The target is the B5 domain of the phenylalanine--tRNA ligase beta subunit from Cupriavidus pinatubonensis. Its binding site consists of helical segments and a short loop, where hydrophobic side chains and accessible backbone lie among charged residues.

Target sequence: PQRRPVSLRLARAERVLGIELSSAVVADVFQRLQLPFTRSQGADGEVFEVTPPSYRFDIEIEEDLIEEVARIYGFERIAA

The binder is a 120-residue nanobody that starts from this sequence: QVQLVESGGGMVQPGGSLRLSCAASGFTFSDYAMSWVRRAPGKGPEWVSSIFVTPRNTLYADSVKGRFTISRDNAKNTLYLQMNSLKPEDTALYYCAKNSKSINEGFSDWGQGTQVTVSS

Structure prediction before any mutation:
């Protein structure tokens, strides 16, 4: 059975994290985590529609996706 | 002008606990992600933990996960780090750091640090 997509609004992720993000950075995170996604433009900017694999029970809502972005971002910036 | 002042460090035995505080001023504290970074003797800086603008969003280095808890009180402009089950390898100078909003700038401001020493 196919999972329902989970939306991530780029502007919302930026507000939650307090970090300016680019579409490219977010796309790279999802690709590295093997999370299939599409992109579109919503009323408040870019939206990612992510379809989690069935084994990712921990991804159900937008905040779960924001947490994944934050984890990858944090490691890369601290290492620099 | 941004000021970050850490406190709460000290000497404890292994297994002990400490709570670090960082008093922030000179910026809108609630608009920024905040981090703890530590520097052990003879080593470079090591990221410990971050807390984001929405305070339930937190991250921890694997070495401290389950033992340390980061939190913030936006009404008091204060960042906290609760450190439990301390080990000798946690000995370091602990810095409060203000994350930049720009992905390319990392940490924009740092405190002077508070010393944590864990020895048997």
């Amino acid at each position: 059975p196919q999972r329902r997509p989970v939306s991530l609004r780029l502007a919302r992720a930026e507000r939650v994290l307090g970090i300016e993000l680019s579409s490219a950075v977010v796309a790279d995170v999802f690709q590295r985590l093997q999370l299939p996604f599409t992109r579109s433009q919503g009323a408040d900017g870019e939206v990612f529609e992510v379809t989690p694999p069935s084994y990712r029970f921990d991804i159900e809502i937008e905040e779960d996706l924001i947490e994944e972005v934050a984890r990858i971002y944090g490691f890369e910036r601290i290492a620099a | 002008q941004v000021q970050l002042v850490e406190s709460g460090g000290g000497m404890v035995q292994p297994g002990g606990s400490l709570r670090l505080s960082c008093a922030a001023s000179g910026f809108t504290f609630s608009d920024y992600a905040m981090s703890w970074v530590r520097r052990a003797p003879g080593k470079g800086p090591e990221w410990v933990s971050s807390i984001f603008v929405t305070p339930r969003n937190t991250l921890y280095a694997d070495s401290v996960k389950g033992r340390f808890t980061i939190s913030r009180d936006n009404a008091k402009n204060t960042l906290y780090l609760q450190m439990n089950s301390l080990k000798p390898e946690d000995t370091a100078l602990y810095y409060c750091a203000k994350n930049s909003k720009s992905i390319n700038e990392g940490f924009s401001d740092w405190g002077q640090g508070t010393q944590v020493t864990v020895s048997s």

Numbering runs sequentially along each chain rather than following an antibody scheme. All structures and binding effects here are computed, not measured. Each mutant is made from, and compared with, the current lead, which at first is the starting design.

Q: Binder L59, in CDR2, rests against target A70 and R71. Does L59->K leave binding unchanged?

A: No, predicted binding drops sharply, and L59 stays. The mutant has no reliable pose. Lysine may be a poor fit because it puts a positive charge into a hydrophobic contact beside target R71.

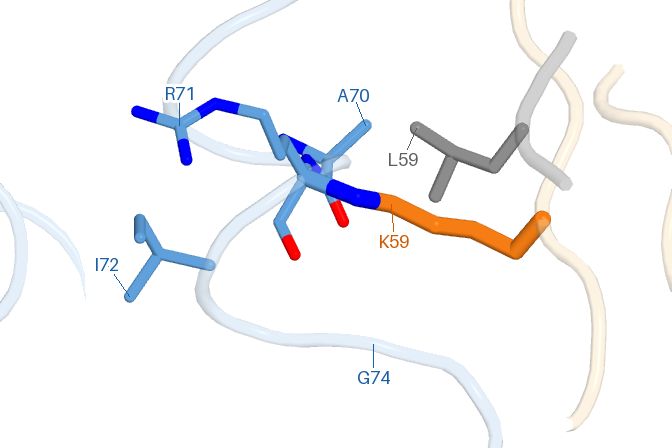
L59->K is shown near target A70, R71 and G74, with the old side chain gray, the new one orange and target residues blue. These views use one predicted model apiece and draw its polar contacts as dashes; only those that persist from model to model count as bonds in the text.

Q: Binder V53, in CDR2, forms a backbone hydrogen bond with target V16 and contacts L17 and G18. Does V53->Y give the target a stronger partner than the current lead?

A: No, a far weaker one is predicted, so tyrosine is dropped. No dependable arrangement of the complex emerges. The ring is probably too bulky where the two backbones meet.

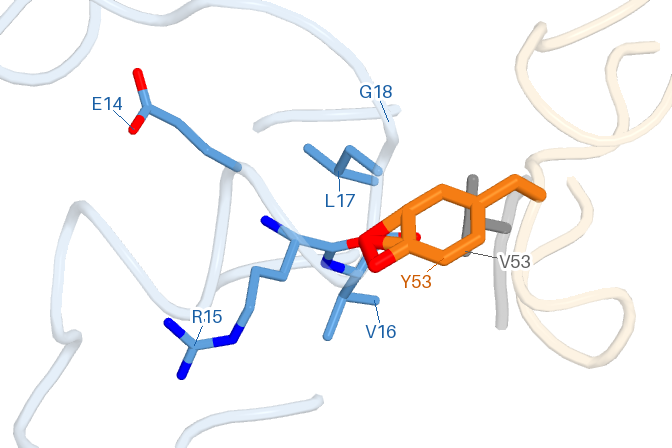
V53->Y is shown beside target V16, L17 and G18.

Q: Would V53->A, at the same contact with target V16, L17 and G18, make binding worse or better?

A: Better, by prediction, and this mutant becomes the current lead. The pose shifts, and the backbone of binder A53 bonds to that of target L17. Binder W47 gains contact with target A79, and binder S50 and F52 with target I78. Binder L59 leaves target A70 and R71, and binder K65 no longer sits near the like-charged R71. The smaller side chain may let the nanobody settle more favorably.

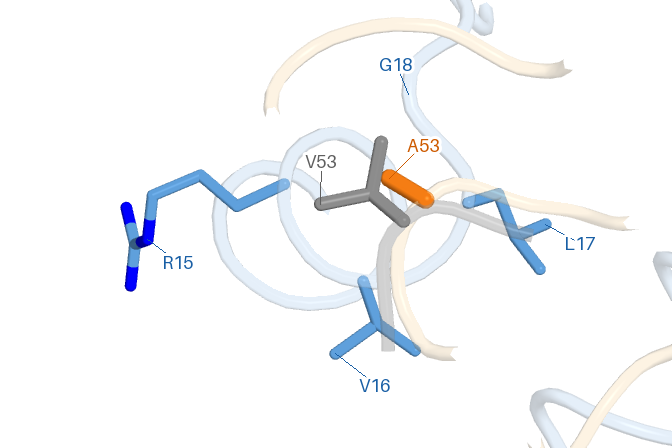
V53->A is shown beside target R15 through G18.

Q: Binder S100, in CDR3, only grazes target I19. What would you anticipate from S100->W?

A: A decline in predicted binding, so serine stays. Tryptophan reaches target Y73, but binder S50 and F52 lose target I78, and binder K101 loses its packing against target E20. Making room for the ring seems to cost more than it returns.

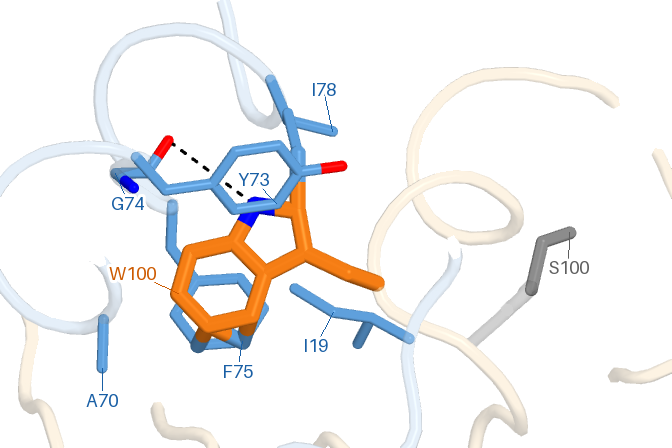
S100->W is shown near target I19, Y73 and I78, with the old binder laid onto the new pose.

Q: Binder A53 pairs its backbone with that of target L17. After A53->I, how well does the nanobody bind?

A: Far less well, the prediction says, and alanine is kept. The mutant cannot be placed with confidence. Branched isoleucine plausibly obstructs the close approach that alanine allows.

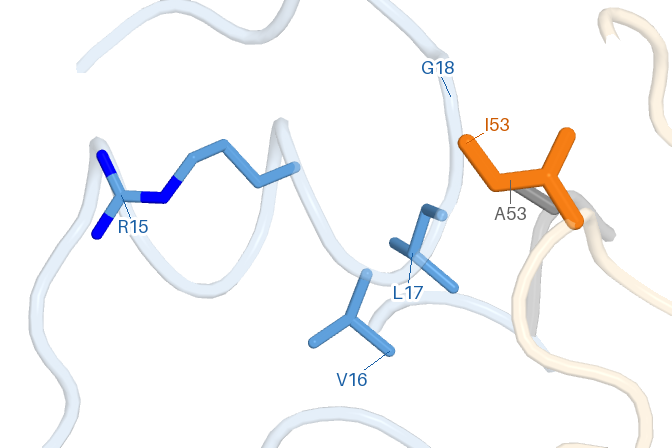
A53->I is shown beside target V16, L17 and G18.

Q: Binder N57, in CDR2, lies against target L17. Is N57->E likely to gain or lose affinity?

A: It is expected to lose a great deal, and N57 stays. Without a trustworthy pose the cause is uncertain, but the new negative charge may be repelled by nearby target E63 and E67.

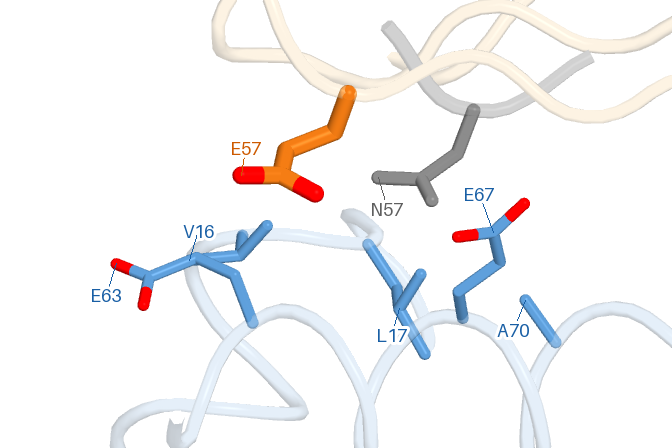
N57->E is shown near target L17, E63 and E67.

Q: Binder S102, in CDR3, makes only faint contact with target E20. Does S102->N leave binding unchanged?

A: No, computed binding goes up, and the replacement joins the current lead. Asparagine still only brushes E20, while binder R56 gains a salt bridge to target E67. Any benefit may be indirect, since the local contact does not explain it.

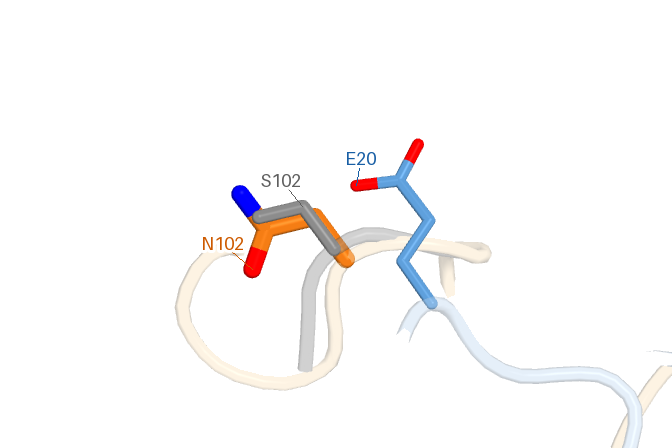
S102->N is shown beside target E20.

Q: Binder F52, in CDR2, nestles among target L17, I19, A70 and I78. Does F52->M give the target a stronger partner?

A: No, the modelled partner is much weaker, and F52 is retained. Of those contacts, methionine keeps only L17. A broad, rigid ring apparently spans this hydrophobic patch in a way that a slim, flexible chain cannot.

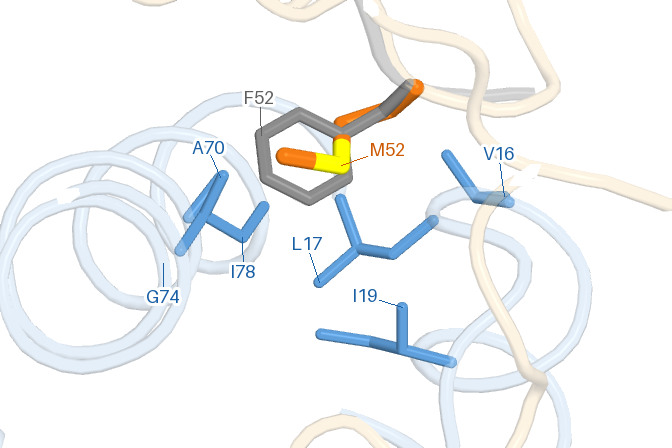
F52->M is shown among target L17, I19, A70 and I78.

Q: Binder K101, in CDR3, leans on target E20 and shares a backbone hydrogen bond with it. Would K101->Y make binding worse or better?

A: Better, as computed, and tyrosine is carried forward. It preserves the backbone bond and lies along target G18, I19 and E20. Its flat ring probably helps by covering more of this loop.

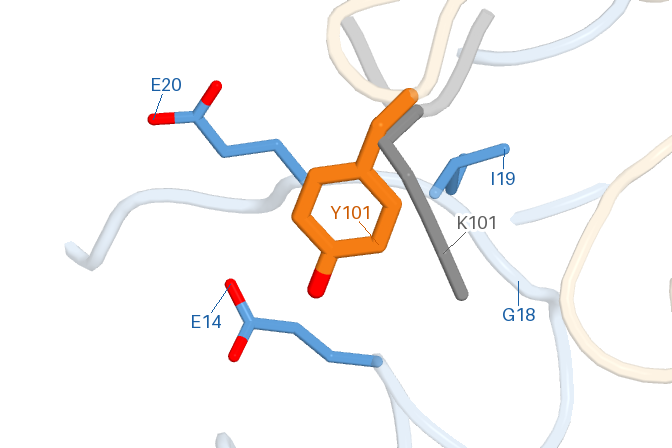
K101->Y is shown beside target G18, I19 and E20.

Q: Binder L59 now contacts target G74 and F75. What outcome would you expect from L59->Y?

A: A steep decline in predicted binding, so leucine remains. No convincing pose is found. Since lysine also fares badly here, the position seems to suit a hydrophobic side chain of moderate size.

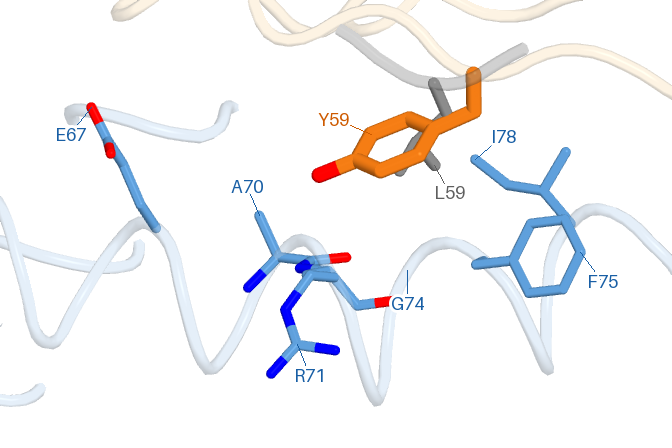
L59->Y is shown near target R71, G74 and F75.

Q: Binder S50, in CDR2, sits against target I78. After S50->L, how well does the nanobody bind?

A: It is predicted to bind much less well, and S50 stays. The bound arrangement becomes uncertain. Leucine matches isoleucine chemically, but there may be room here only for a small side chain.

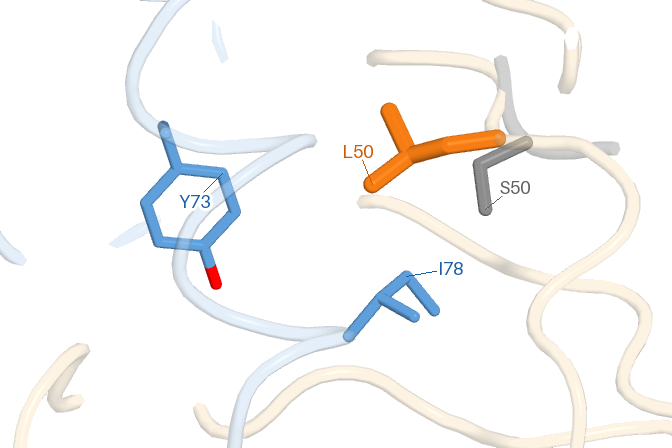
S50->L is shown near target Y73 and I78.

Q: Binder I103, in CDR3, touches target I19, Y73, R77 and I78. Is I103->P likely to gain or lose affinity?

A: A large loss is predicted, and isoleucine is kept. The mutant finds no well-defined position on the target. Proline likely sacrifices hydrophobic packing and may also distort CDR3 by restricting its backbone.

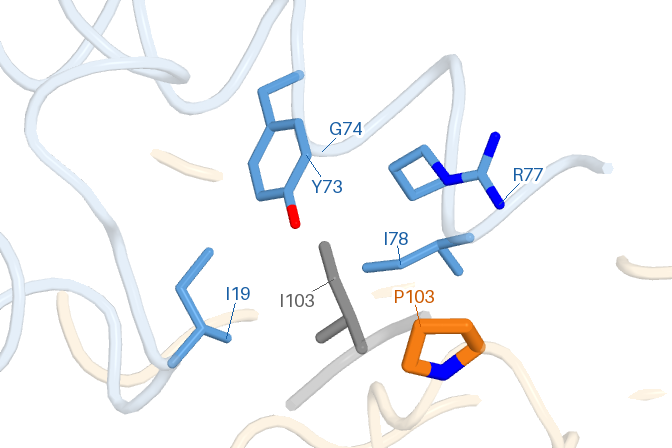
I103->P is shown near target I19, Y73, R77 and I78, with the mutant laid onto the earlier design's pose.

Q: Binder P55, in CDR2, has no consistent contact with the target. Does P55->G leave binding unchanged?

A: No, predicted binding rises, and this mutant becomes the current lead. Glycine makes no lasting contact either, but binder N57 gains a hydrogen bond to target E67, while the side chain of binder T54 loses one to the backbone of target V16. Added flexibility may let CDR2 adjust its fit.

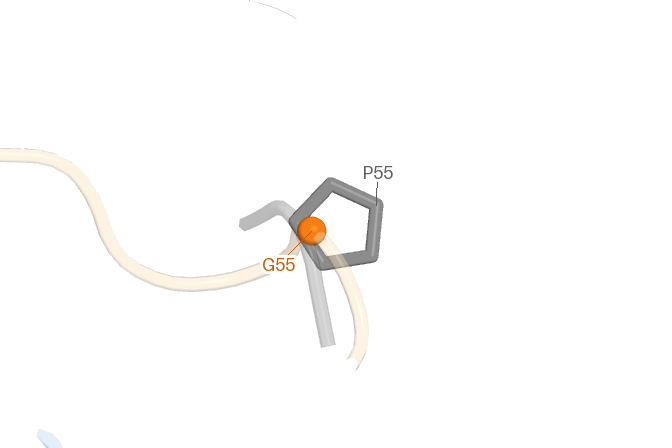
P55->G is shown with no target residue close enough to be drawn.

Q: Binder A53 still bonds to the backbone of target L17. Does A53->R give the target a stronger partner?

A: No, a much weaker one is expected, so A53 stays. Arginine keeps that bond, adds one to the backbone of target R15 and contacts L17 and G18. Binder L59, Y101 and N102 also gain contacts. However, binder T54 loses its backbone bond and packing with target V16, and L59 loses target F75. These losses may outweigh the gains, consistent with larger residues fitting poorly at position 53.

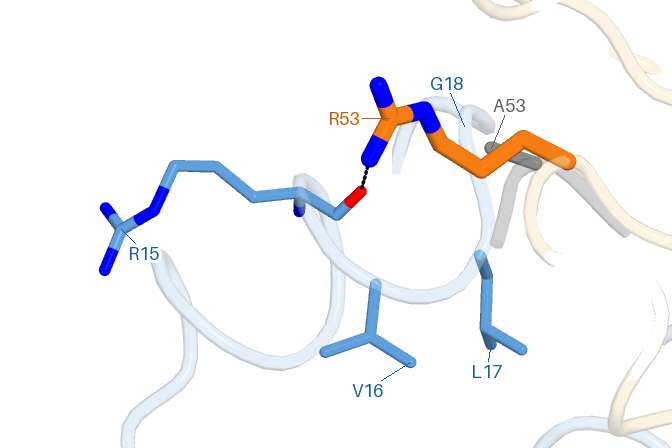
A53->R is shown beside target R15, V16, L17 and G18.

Q: Binder N99, in CDR3, lightly brushes target I78. Would N99->F make binding worse or better?

A: Far worse, by prediction, and asparagine remains. There is no reliable pose to explain why, though a large ring might crowd the interface or reshape CDR3.

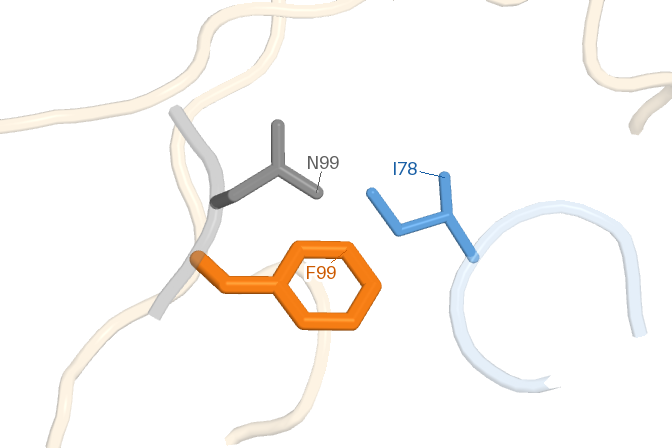
N99->F is shown near target I78, with the mutant laid onto the earlier design's pose.

Q: Binder F107, in CDR3, now has only marginal contact with target I78. What would you anticipate from F107->M?

A: Essentially no change in predicted binding, so the current lead keeps F107. Methionine touches I78 just as lightly, and binder R56 comes near the like-charged target R12. This contact is probably peripheral enough for either hydrophobic residue to serve.

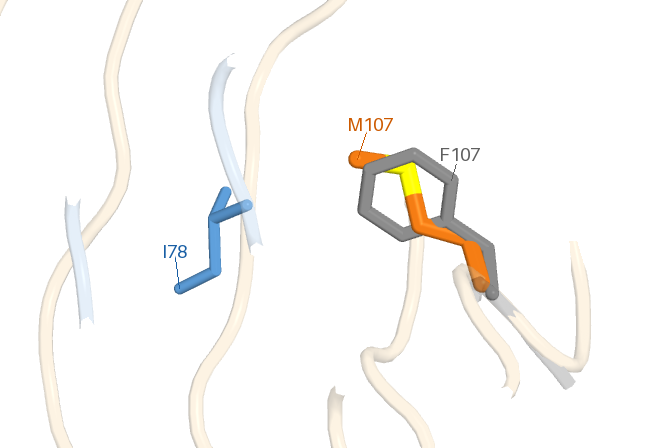
F107->M is shown near target I78.

The best design overall carries V53->A + P55->G + K101->Y + S102->N. It is predicted to bind far better than the starting design, with a confidently modelled interface.

Final sequence: QVQLVESGGGMVQPGGSLRLSCAASGFTFSDYAMSWVRRAPGKGPEWVSSIFATGRNTLYADSVKGRFTISRDNAKNTLYLQMNSLKPEDTALYYCAKNSYNINEGFSDWGQGTQVTVSS

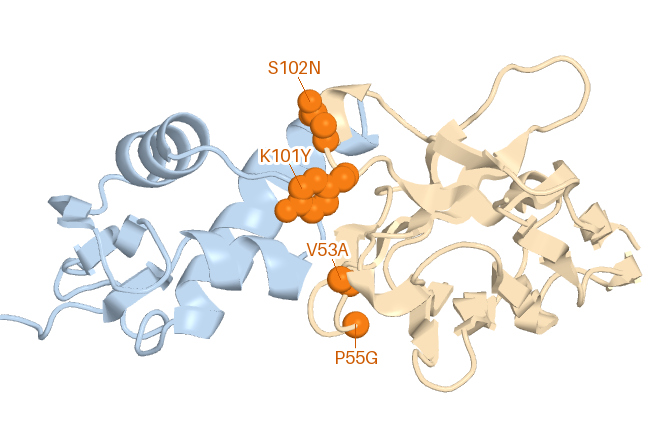
The whole final complex is shown with the target pale blue, the binder pale orange and the side chains that differ from the start as orange spheres.

The predictions favor a binder that covers the target's hydrophobic surface while pairing with its backbone. An aromatic ring at binder F52 and a branched hydrophobic chain at I103 both reach target I19 and I78. Framework W47, which is not varied here, covers target F75, I78 and A79, and the medium-sized binder L59 meets target G74 and F75. Binder A53, T54 and Y101 form backbone bonds with target L17, V16 and E20, respectively, with a small side chain preferred at 53 and tyrosine over lysine at 101.

Around this core, the predictions favor small S50, flexible G55 and asparagine at 102 in the binder. Neutral polar groups supply further hydrogen bonds, from binder N57 to target E67 and from binder N104 to target Y73 and R77. The binder replacements they advise against are added bulk at 50, 53, 99 or 100, negative charge at 57, lysine or tyrosine at 59, loss of the ring at 52, and proline at 103.